User: How does an antibody grip a site where exposed hydrophobic side chains, on a loop and the end of a helix, sit among charged groups and backbone atoms that need polar partners? The target is the UPF0358 protein MW0995 from Staphylococcus aureus.

Target: MAKQATMKNAALKQLTKDADEILHLIKVQLDNLTLPSCPLYEEVLDTQMFGLQKEVDFAVKLGLVDREDGKQIMLRLEKELSKLHEAFTLV

Starting Fv: VH: EVQLVQSGAEVKKPGASVKVSCKASGYTSDKNHYHWVRQAPGQGLEWIGGISDDSGIAVYRRKFQGRVTMTADTSTSTVYMELSSLRSEDTAVYYCARKEKEHTLDVWGQGTLVTVSS VL: DVQVTQSPSSLSASVGDRVTITCRSSQSNPSPNIPSSPSWYLHKPGKAPQLLIYEASKLDSGVPDRFSGSGSGTDFTLTISSLQPEDFATYYCMQVFQVEFTFGQGTKVEIK

Modelled complex:
């Protein structure tokens, strides 16, 4: 009982931390699209999103994270990433 | 056939703001991409920024960041550019343009002369 | 910074002449992104700019075939095979770098 709840709390905390790191990279890219020395991270960000999806899927399969919580983690990032992709379709 | 019709000429004093409109008529899709380009007297064309009318996402050339705001009203098929803290070097003809092909400004408005003088 | 430079800045030619305008991109600082293939525009005083060429070499609808575009990498050209009186104008190339459009400084073509 207590070990299961502790492991669920730790899993959700780690996934949230990993998601927040990716979200920070997305927001940095959004804020710096026109800086002359800012490298384009779009392909790197897509790879990071794929990796996080695999982490979420694993945690859900093990029963450590609810499917809905896993979905909400990914949706938060996908919403911000779509803004970045939209900026590139402007041109 | 798409046409872009812009608002009329404006005369402004330094420090003021100007808001230019650009109305699209004819074919429009559910997502359109508009850009603003200016030409000062004796100078070439200069891109200012662009906006997606669907999402409101805008990108501005760094030189204009903080002084320019672009907005869109899909109900009237109109996009706007507002430039604040005007200086004499902002005197120019301001064009709106619509991107249809990748990396291309396909359709242009007639231009709006903005004169900034004391 | 990415710069788009046209050559020449101006020229004078007679009707029937072949005219060539070049567009070159250059960078003063390292950048991981390469400018797009250019589009070319015609601009006459008092009129809106007009698209001529997109994707370096493709003619826009209704553009006469005396206009052509070519080139690759950082060097591109617009050619007018037989200059006509209505071709008196300033010509601009434009390239995309990342999320910005950048115009060349323009080439003014004057008819003798």
């Amino acid at each position: 009982m207590a070990k299961q709840a502790t492991m669920k709390n730790a899993a959700l905390k780690q996934l949230t931390k990993d998601a927040d790191e990716i979200l920070h990279l997305i927001k940095v890219q959004l804020d710096n699209l026109t800086l002359p020395s800012c490298p384009l991270y779009e392909e790197v960000l897509d790879t990071q999103m794929f990796g996080l999806q695999k982490e979420v899927d694993f945690a859900v399969k093990l029963g450590l994270v609810d499917r809905e919580d896993g979905k909400q983690i990914m949706l938060r990032l996908e919403k911000e990433l779509s803004k970045l992709h939209e900026a590139f379709t402007l041109v | 056939e798409v046409q872009l019709v812009q608002s009329g000429a404006e005369v402004k004093k330094p420090g003021a703001s100007v808001k230019v409109s650009c109305k699209a008529s004819g074919y429009t899709s559910d997502k359109n991409h508009y850009h603003w380009v200016r030409q000062a007297p004796g100078q070439g064309l200069e891109w200012i920024g662009g906006i997606s009318d669907d999402s409101g996402i805008a990108v501005y050339r760094r030189k204009f960041q903080g002084r320019v705001t672009m907005t869109a009203d899909t109900s009237t098929s109109t996009v706007y550019m507002e430039l604040s803290s005007l200086r004499s070097e902002d005197t120019a003809v301001y064009y709106c343009a619509r991107k249809e092909k990748e990396h291309t400004l396909d359709v242009w408005g007639q231009g709006t002369l903005v004169t900034v003088s004391s | 910074d990415v710069q788009v430079t046209q050559s020449p800045s101006s020229l004078s030619a007679s009707v029937g002449d072949r005219v060539t305008i070049t567009c070159r991109s250059s960078q003063s600082n390292p950048s991981p992104n390469i400018p797009s293939s250019p589009s070319w525009y015609l601009h006459k005083p008092g009129k809106a700019p007009q698209l001529l060429i997109y994707e370096a070499s493709k003619l826009d609808s209704g553009v006469p075939d005396r206009f052509s575009g070519s080139g690759s990498g950082t060097d591109f050209t617009l050619t007018i095979s037989s200059l006509q009186p209505e071709d008196f104008a300033t010509y601009y190339c434009m390239q995309v770098f990342q999320v910005e459009f950048t115009f060349g400084q323009g080439t003014k073509v004057e008819i003798k």

Advisor: It has to cover the hydrophobic surface while satisfying the polar groups. Every structure and binding change here is predicted, not measured. Numbering is sequential along each chain, without an antibody scheme.

At the start, the heavy chain meets the target's terminal helix around Glu86 and Leu90, the light CDR3 reaches the target's loop at Leu33 and Thr34, and both chains touch its last residue, Val91. Each step mutates the parent, the best design so far.

User: Heavy His33 touches target Thr89 and Leu90, heavy Ser52 hydrogen-bonds to target Glu86, heavy Ile57 meets target Lys83 and Glu86, and light Glu100 touches target Thr34. What does heavy H33K/S52T/I57V with light E100R do to affinity?

Advisor: It leaves predicted affinity about the same, so the parent stays. The binder shifts, and heavy Lys33 and light Arg100 hydrogen-bond to the target's backbone. Target Glu86 loses its bond to heavy position 52 and its salt bridge to heavy Lys31, so gains and losses may cancel.

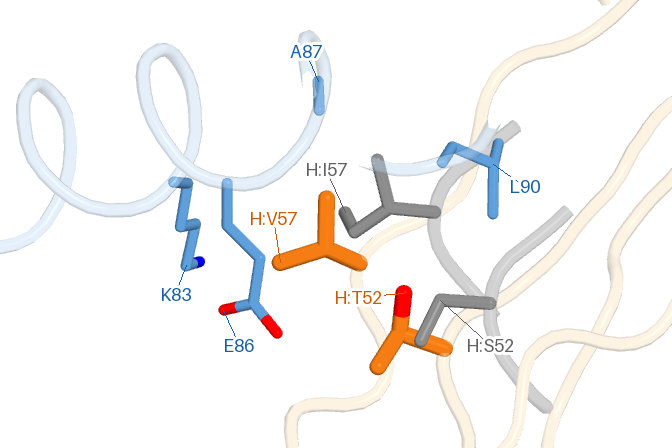
Heavy I57V/S52T near target Lys83, Glu86, Ala87 and Leu90, with old side chains gray, new ones orange and target residues blue. The close-ups each come from a single predicted structure, whose polar contacts are dashed; the description keeps to bonds found in a majority of the models.

User: Light Val96 rests against target Val91, and light Gln98 grazes target Leu33, Cys38, Phe88 and Val91. Does light V96Y/Q98F tighten or loosen the complex?

Advisor: It loosens the modelled complex and is dropped. No reliable pose emerges. Two aromatic rings may overcrowd this part of CDR3, but neither can be blamed individually.

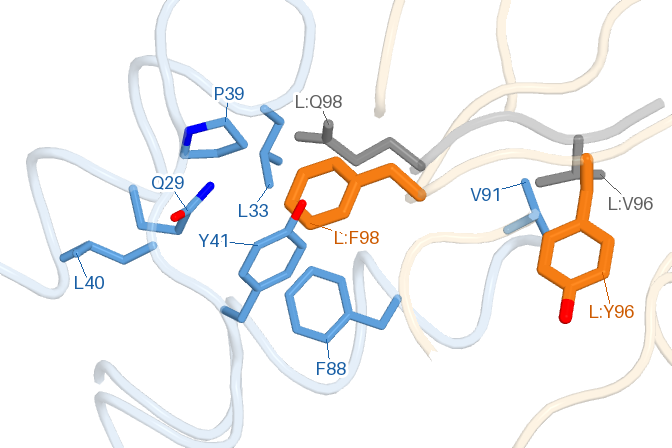
Light V96Y/Q98F with target Leu33, Pro39, Phe88 and Val91.

User: Heavy His33 touches target Thr89 and Leu90, heavy His103 pairs backbones with target Val91, and light Gln98 skims the target's loop. Does heavy H33D/H103F with light Q98G bind less well than the parent?

Advisor: Yes, far less well in the prediction, and the parent stays. There is no dependable pose to explain it. Heavy Asp33 might repel target Glu86, or glycine might make the light CDR3 too flexible.

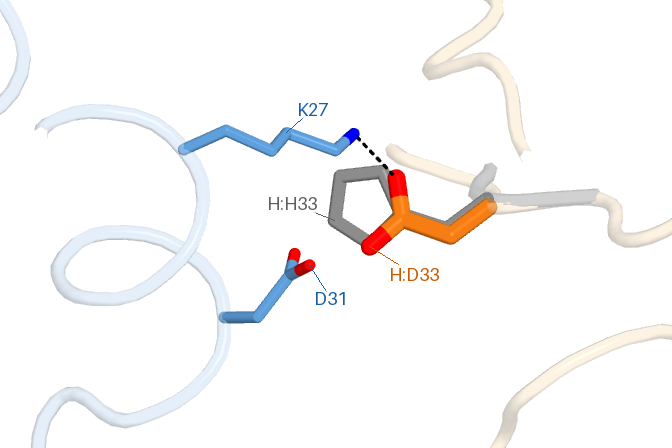
Heavy H33D with target Lys27 and Asp31, the old binder overlaid on the new pose.

User: Light Pro32 has no lasting contact, and light Glu100 lies against target Thr34. Does light P32R/E100Q damage the interface?

Advisor: No, predicted binding improves slightly, and this becomes the parent. Light Arg32 only brushes target Pro39, while light Gln100 stays on target Thr34. The benefit may be indirect: light Val99 gains a backbone hydrogen bond with target Leu33, and heavy framework Trp47 meets target Thr34.

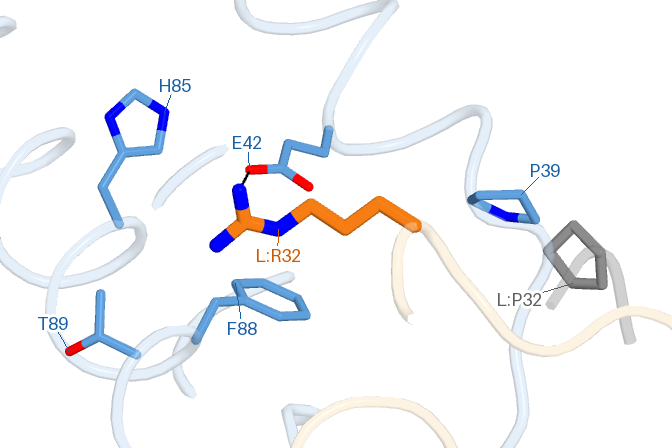
Light P32R with target Pro39, Glu42 and Phe88, the old binder overlaid on the new pose.

User: Heavy His33 now bonds to target Thr89, heavy Ile51 grazes target Leu90, heavy His103 holds target Val91, and light Gln98 contacts target Ser37 and Phe88. Is heavy H33A/I51W/H103W with light Q98M worth pursuing?

Advisor: Not for binding, which is predicted to be about unchanged. Heavy Trp103 keeps the backbone bond, and light Met98 lies against target Pro39 and Phe88. Added loop contacts may offset the loss of polar partners for target Glu86.

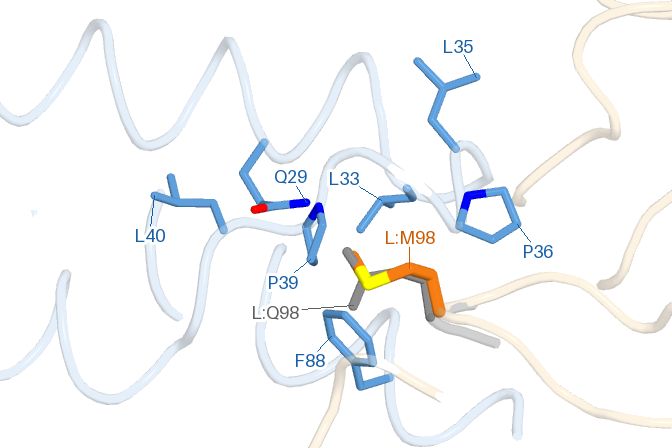
Light Q98M with target Leu33, Pro39 and Phe88.

User: Heavy Asp30 and Tyr34 make no stable contact, and light Ser31 grazes target Pro39. Is heavy D30T/Y34I with light S31F favourable?

Advisor: No, it is computed to be unfavourable and is discarded. Light Phe31 settles against target Pro39, but heavy Lys31 and Ser55 lose their bonds to target Glu86. Similar losses were tolerated in the previous step, so the contacts do not fully explain this.

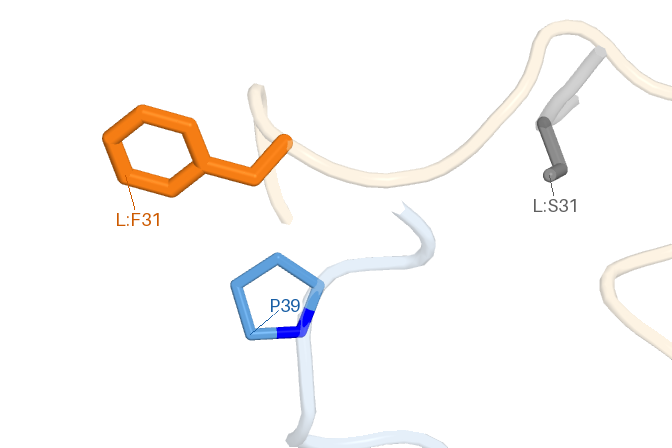
Light S31F with target Pro39, the old binder overlaid on the new pose.

User: Heavy Tyr34 has no steady partner, while heavy His103 holds target Val91. What does heavy Y34I/H103F do to affinity?

Advisor: Predicted affinity hardly moves, and the parent stays. Heavy Phe103 keeps both the packing and the backbone bond, which needs no particular side chain. H103F alone therefore seems an unlikely cause of the earlier large loss.

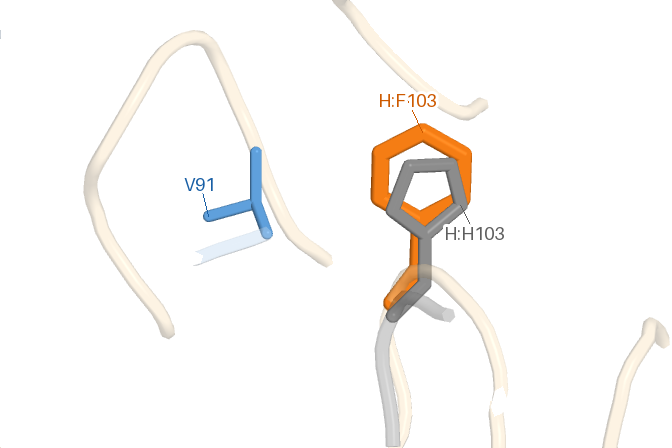
Heavy H103F with target Val91.

User: Light Ser31 grazes target Pro39, light Gln98 bonds to target Ser37, light Val99 pairs backbones with target Leu33, and light Phe101 covers target Val91. Does light S31V/Q98L/V99I/F101T tighten or loosen the complex?

Advisor: It loosens the predicted complex and is dropped. Light Leu98 and Ile99 touch the target's loop without those hydrogen bonds, and light Thr101 scarcely reaches target Val91. Losing the aromatic cover may contribute, though no variant isolates it.

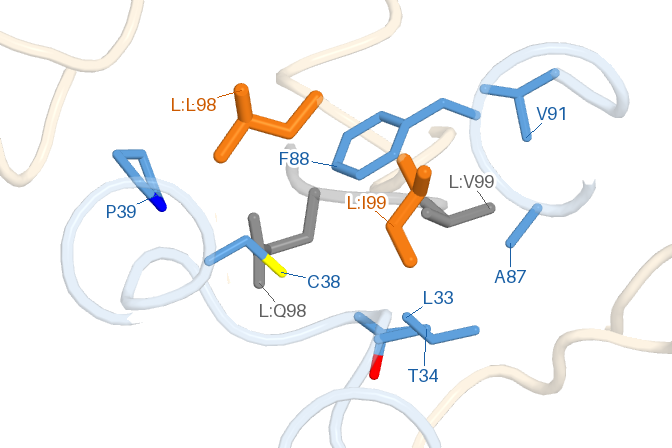
Light Q98L/V99I with target Leu33, Thr34, Cys38, Pro39 and Phe88.

User: Heavy His33 bonds to target Thr89, heavy Ser55 to target Glu86, and light Val99 to target Leu33. Does heavy H33G/S55R with light V99M bind less well than the parent?

Advisor: No, about as well in the model, so the parent stays. In a shifted pose, heavy Arg55 replaces heavy Lys31 as the salt-bridge partner of target Glu86 and bonds to target Ser82. That may compensate for heavy Gly33 offering almost no contact and light Met99 lacking the backbone bond.

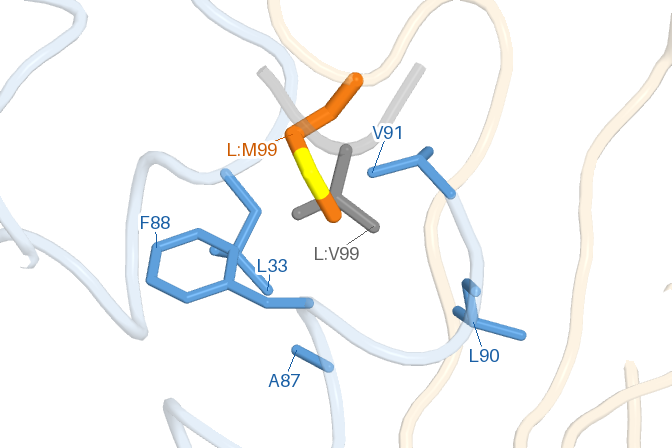
Light V99M with target Leu33, Ala87, Phe88 and Val91.

User: Heavy His33 lies against target Thr89 and Leu90, and light Ser31 skims target Pro39. Does heavy H33K with light S31Y damage the interface?

Advisor: Yes, predicted binding suffers slightly, and neither is kept. The binder moves, and heavy Lys33 takes over the salt bridge to target Glu86 from heavy Lys31, probably a mere exchange. Light Tyr31 only brushes target Cys38, while heavy framework contacts with target Thr34 and Leu35 are lost.

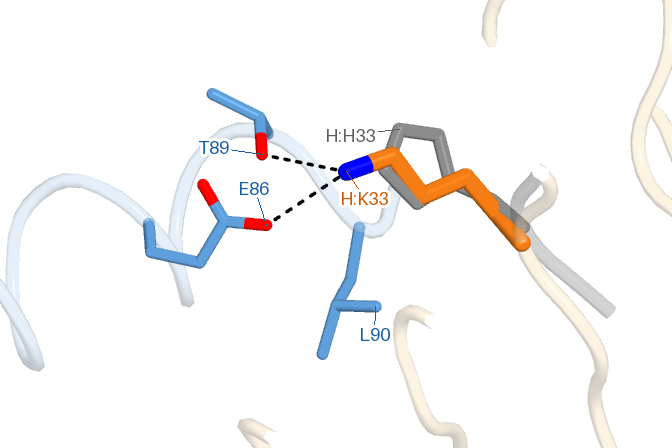
Heavy H33K with target Glu86, Thr89 and Leu90.

User: Heavy His33 bonds to target Thr89, heavy Ile57 spans target Lys83, Glu86 and Ala87, and light Gln98 bonds to target Ser37. Is heavy H33Y/I57M with light Q98L worth pursuing?

Advisor: Not for binding, which is computed to stay level. Heavy Tyr33 and Met57 remain on the target's helix, and light Leu98 meets target Leu33 and Pro39. New contacts along that loop may make up for the lost hydrogen bonds.

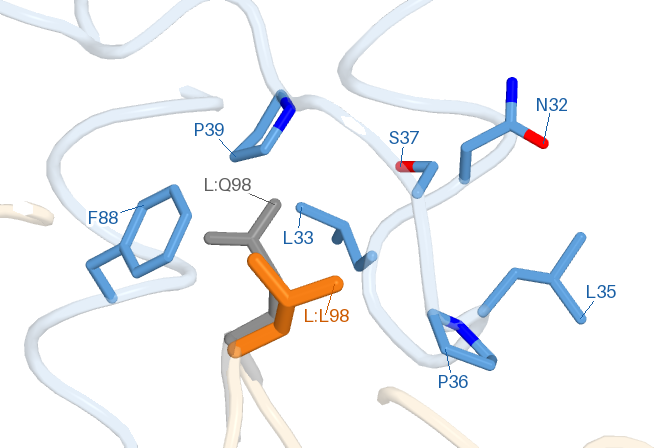
Light Q98L with target Leu33, Ser37, Pro39 and Phe88.

User: Heavy Ile57 lies along target Lys83, Glu86 and Ala87, and heavy His103 holds target Val91. Is heavy I57V/H103F favourable?

Advisor: It is predicted to be neutral, and the parent stays. Both new residues keep their predecessors' contacts, suggesting that isoleucine's extra carbon and histidine's ring nitrogens are dispensable here.

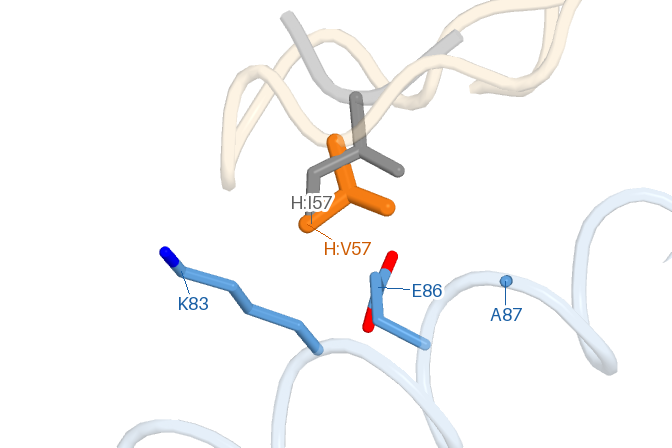
Heavy I57V with target Lys83, Glu86 and Ala87.

User: Heavy Ser29 has no lasting contact, heavy Ser52 bonds to target Glu86, and heavy Ile57 rests on the same helix. What does heavy S29F/S52V/I57V do to affinity?

Advisor: It leaves expected affinity about level, so nothing carries forward. Heavy Val52 trades the hydrogen bond for hydrophobic contact with target Leu90, and heavy Phe29 finds no partner. Heavy His103 loses its backbone bond to target Val91, perhaps cancelling a gain.

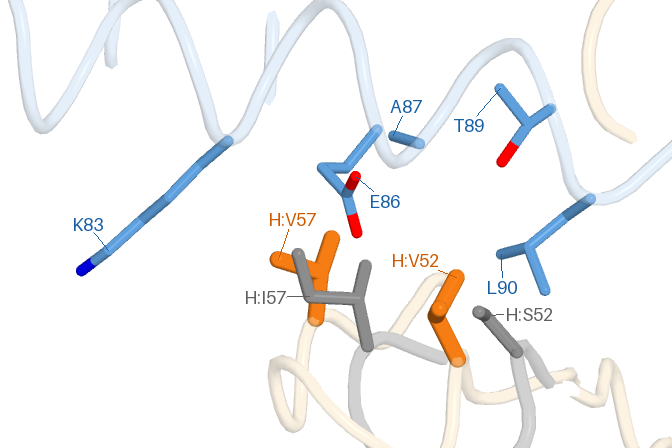
Heavy S52V/I57V with target Lys83, Glu86, Ala87 and Leu90.

User: Heavy Asp30 has no steady partner, heavy His33 bonds to the backbone of target Thr89, and heavy Ser52 bonds to target Glu86. Does heavy D30T/H33K/S52V tighten or loosen the complex?

Advisor: It tightens the modelled complex and becomes the parent. Both hydrogen bonds go, but heavy Lys33 lies along target Thr89 and Leu90, and heavy Val52 against target Glu86 and Leu90. Heavy Thr30 makes no stable contact. Better burial of the leucine is plausible, yet each mutation appeared earlier in a variant that did not improve, so the combination may matter.

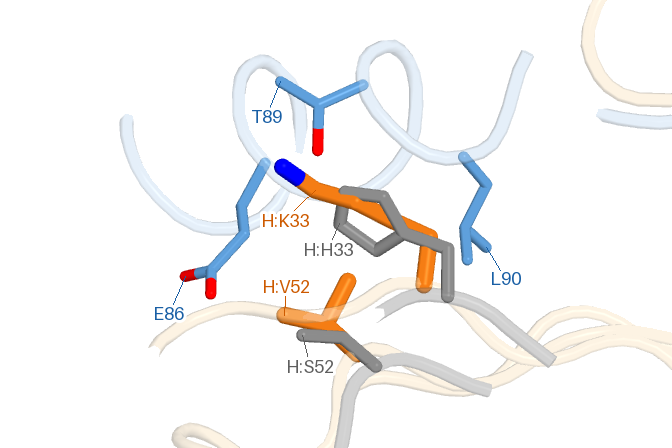
Heavy H33K/S52V with target Glu86, Thr89 and Leu90.

User: Heavy Lys101 and light Asn29, Pro38 and Ala56 all lack persistent target contacts. Does heavy K101R with light N29F/P38A/A56T bind less well than the parent?

Advisor: No, about as well by prediction, and the parent stays. Light Phe29 covers target Pro36, Cys38 and Pro39, and light Arg32 gains a salt bridge to target Asp46. These contacts may be too exposed to add much.

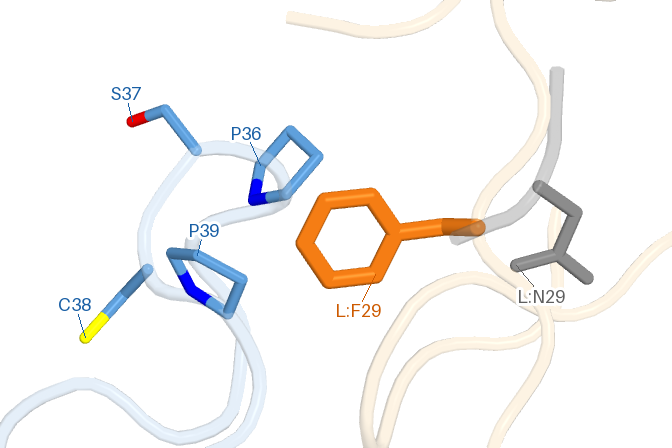
Light N29F with target Pro36, Ser37, Cys38 and Pro39.

User: Heavy Lys33 touches target Thr89 and Leu90, while heavy Asp53 and light Ser31 have no steady partners. Does heavy K33H/D53S with light S31Y damage the interface?

Advisor: No, predicted binding holds, and the parent is retained. Heavy His33 bonds to target Thr89, and light Tyr31 bonds to target Glu42 while touching target Phe88. Losing the salt bridge between heavy Lys31 and target Glu86 may offset this.

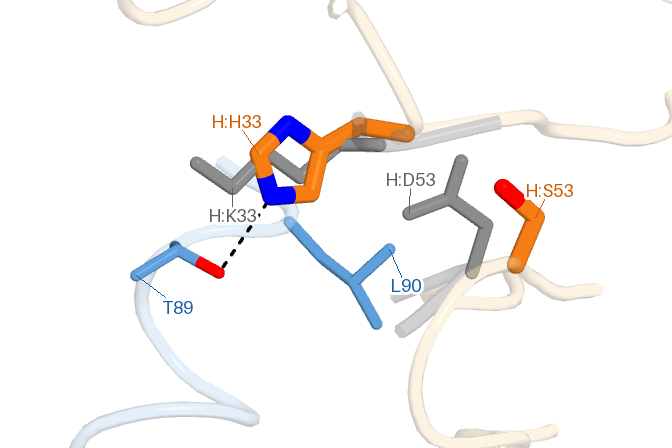
Heavy K33H/D53S with target Thr89 and Leu90.

User: Heavy Lys33 rests on target Thr89 and Leu90, heavy Ser55 bonds to target Glu86, and light Val99 pairs backbones with target Leu33. Is heavy K33Y/S55Y with light V99M worth pursuing?

Advisor: No, it is predicted to bind slightly worse. Heavy Tyr33 bonds to target Glu86, heavy Tyr55 only leans on it, and light Met99 again lacks the backbone bond. The binder is displaced, possibly by the added bulk.

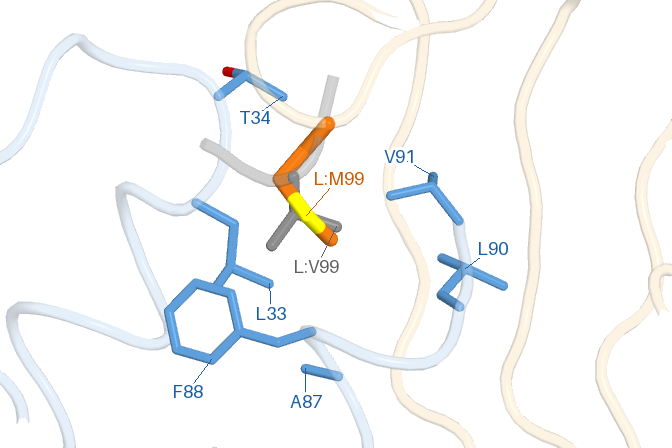
Light V99M with target Leu33, Thr34, Phe88 and Val91.

User: Heavy Ile57 spans target Lys83, Glu86 and Ala87, while heavy Asn32 and light Asn29 and Ser31 have no lasting contacts. Is heavy N32L/I57V with light N29F/S31F favourable?

Advisor: Yes, it is predicted to be favourable and becomes the parent. Light Phe31 nestles against target Leu40, Phe88 and Val91. Heavy Val57 keeps target Glu86 and Ala87, while heavy Leu32 and light Phe29 find no steady partner. Covering that hydrophobic cluster is a likely reason, but S31F is not isolated, and in an earlier, poorer variant its ring lay on target Pro39 instead.

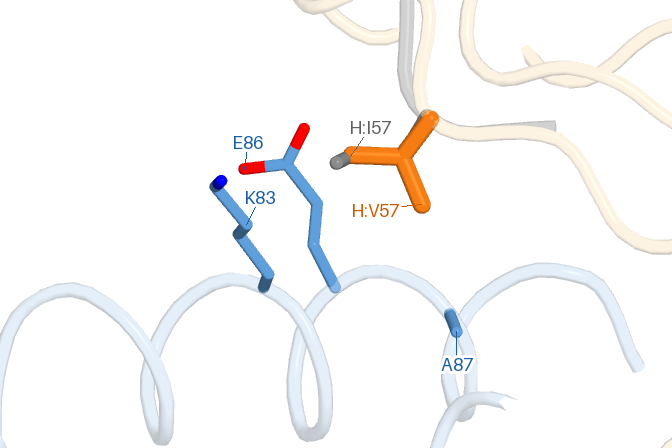
Heavy I57V with target Lys83, Glu86 and Ala87.

User: Which design is best overall?

Advisor: This last parent, carrying heavy D30T/N32L/H33K/S52V/I57V and light N29F/S31F/P32R/E100Q. It is predicted to bind far better than the start, with moderate confidence in the modelled interface.

Final Fv: VH: EVQLVQSGAEVKKPGASVKVSCKASGYTSTKLKYHWVRQAPGQGLEWIGGIVDDSGVAVYRRKFQGRVTMTADTSTSTVYMELSSLRSEDTAVYYCARKEKEHTLDVWGQGTLVTVSS VL: DVQVTQSPSSLSASVGDRVTITCRSSQSFPFRNIPSSPSWYLHKPGKAPQLLIYEASKLDSGVPDRFSGSGSGTDFTLTISSLQPEDFATYYCMQVFQVQFTFGQGTKVEIK

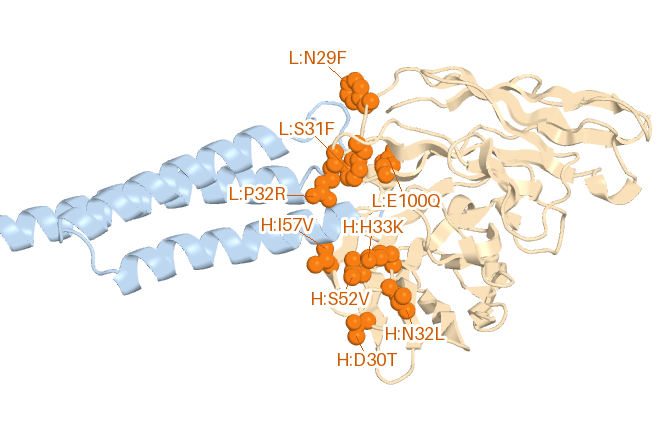
The whole final complex, with the target pale blue, the binder pale orange and side chains that differ from the start as orange spheres.

User: What does this target want from a binder?

Advisor: The predictions favour hydrophobic cover for its C-terminal end. Around target Leu90, that means valine at heavy 52 together with lysine at heavy 33, beside heavy His35, Val59 and Lys99. Around target Phe88 and Val91, they favour phenylalanine at light 31 and 101 and compact valines at light 96 and 99.

They also favour polar partners at the edges: heavy Lys31 and Ser55 for target Glu86, and light Arg32 for target Glu42. The target's backbone takes hydrogen bonds from heavy His35 at target Leu90, light Val99 at target Leu33, and heavy 103, which tolerates several aromatic side chains, at target Val91.

The predictions disfavour variants with paired aromatics at light 96 and 98, threonine at light 101, or aspartate at heavy 33 together with glycine at light 98. All these mutations came in groups, so the preferences apply to combinations, and extra contacts at the rim often leave predicted binding unchanged.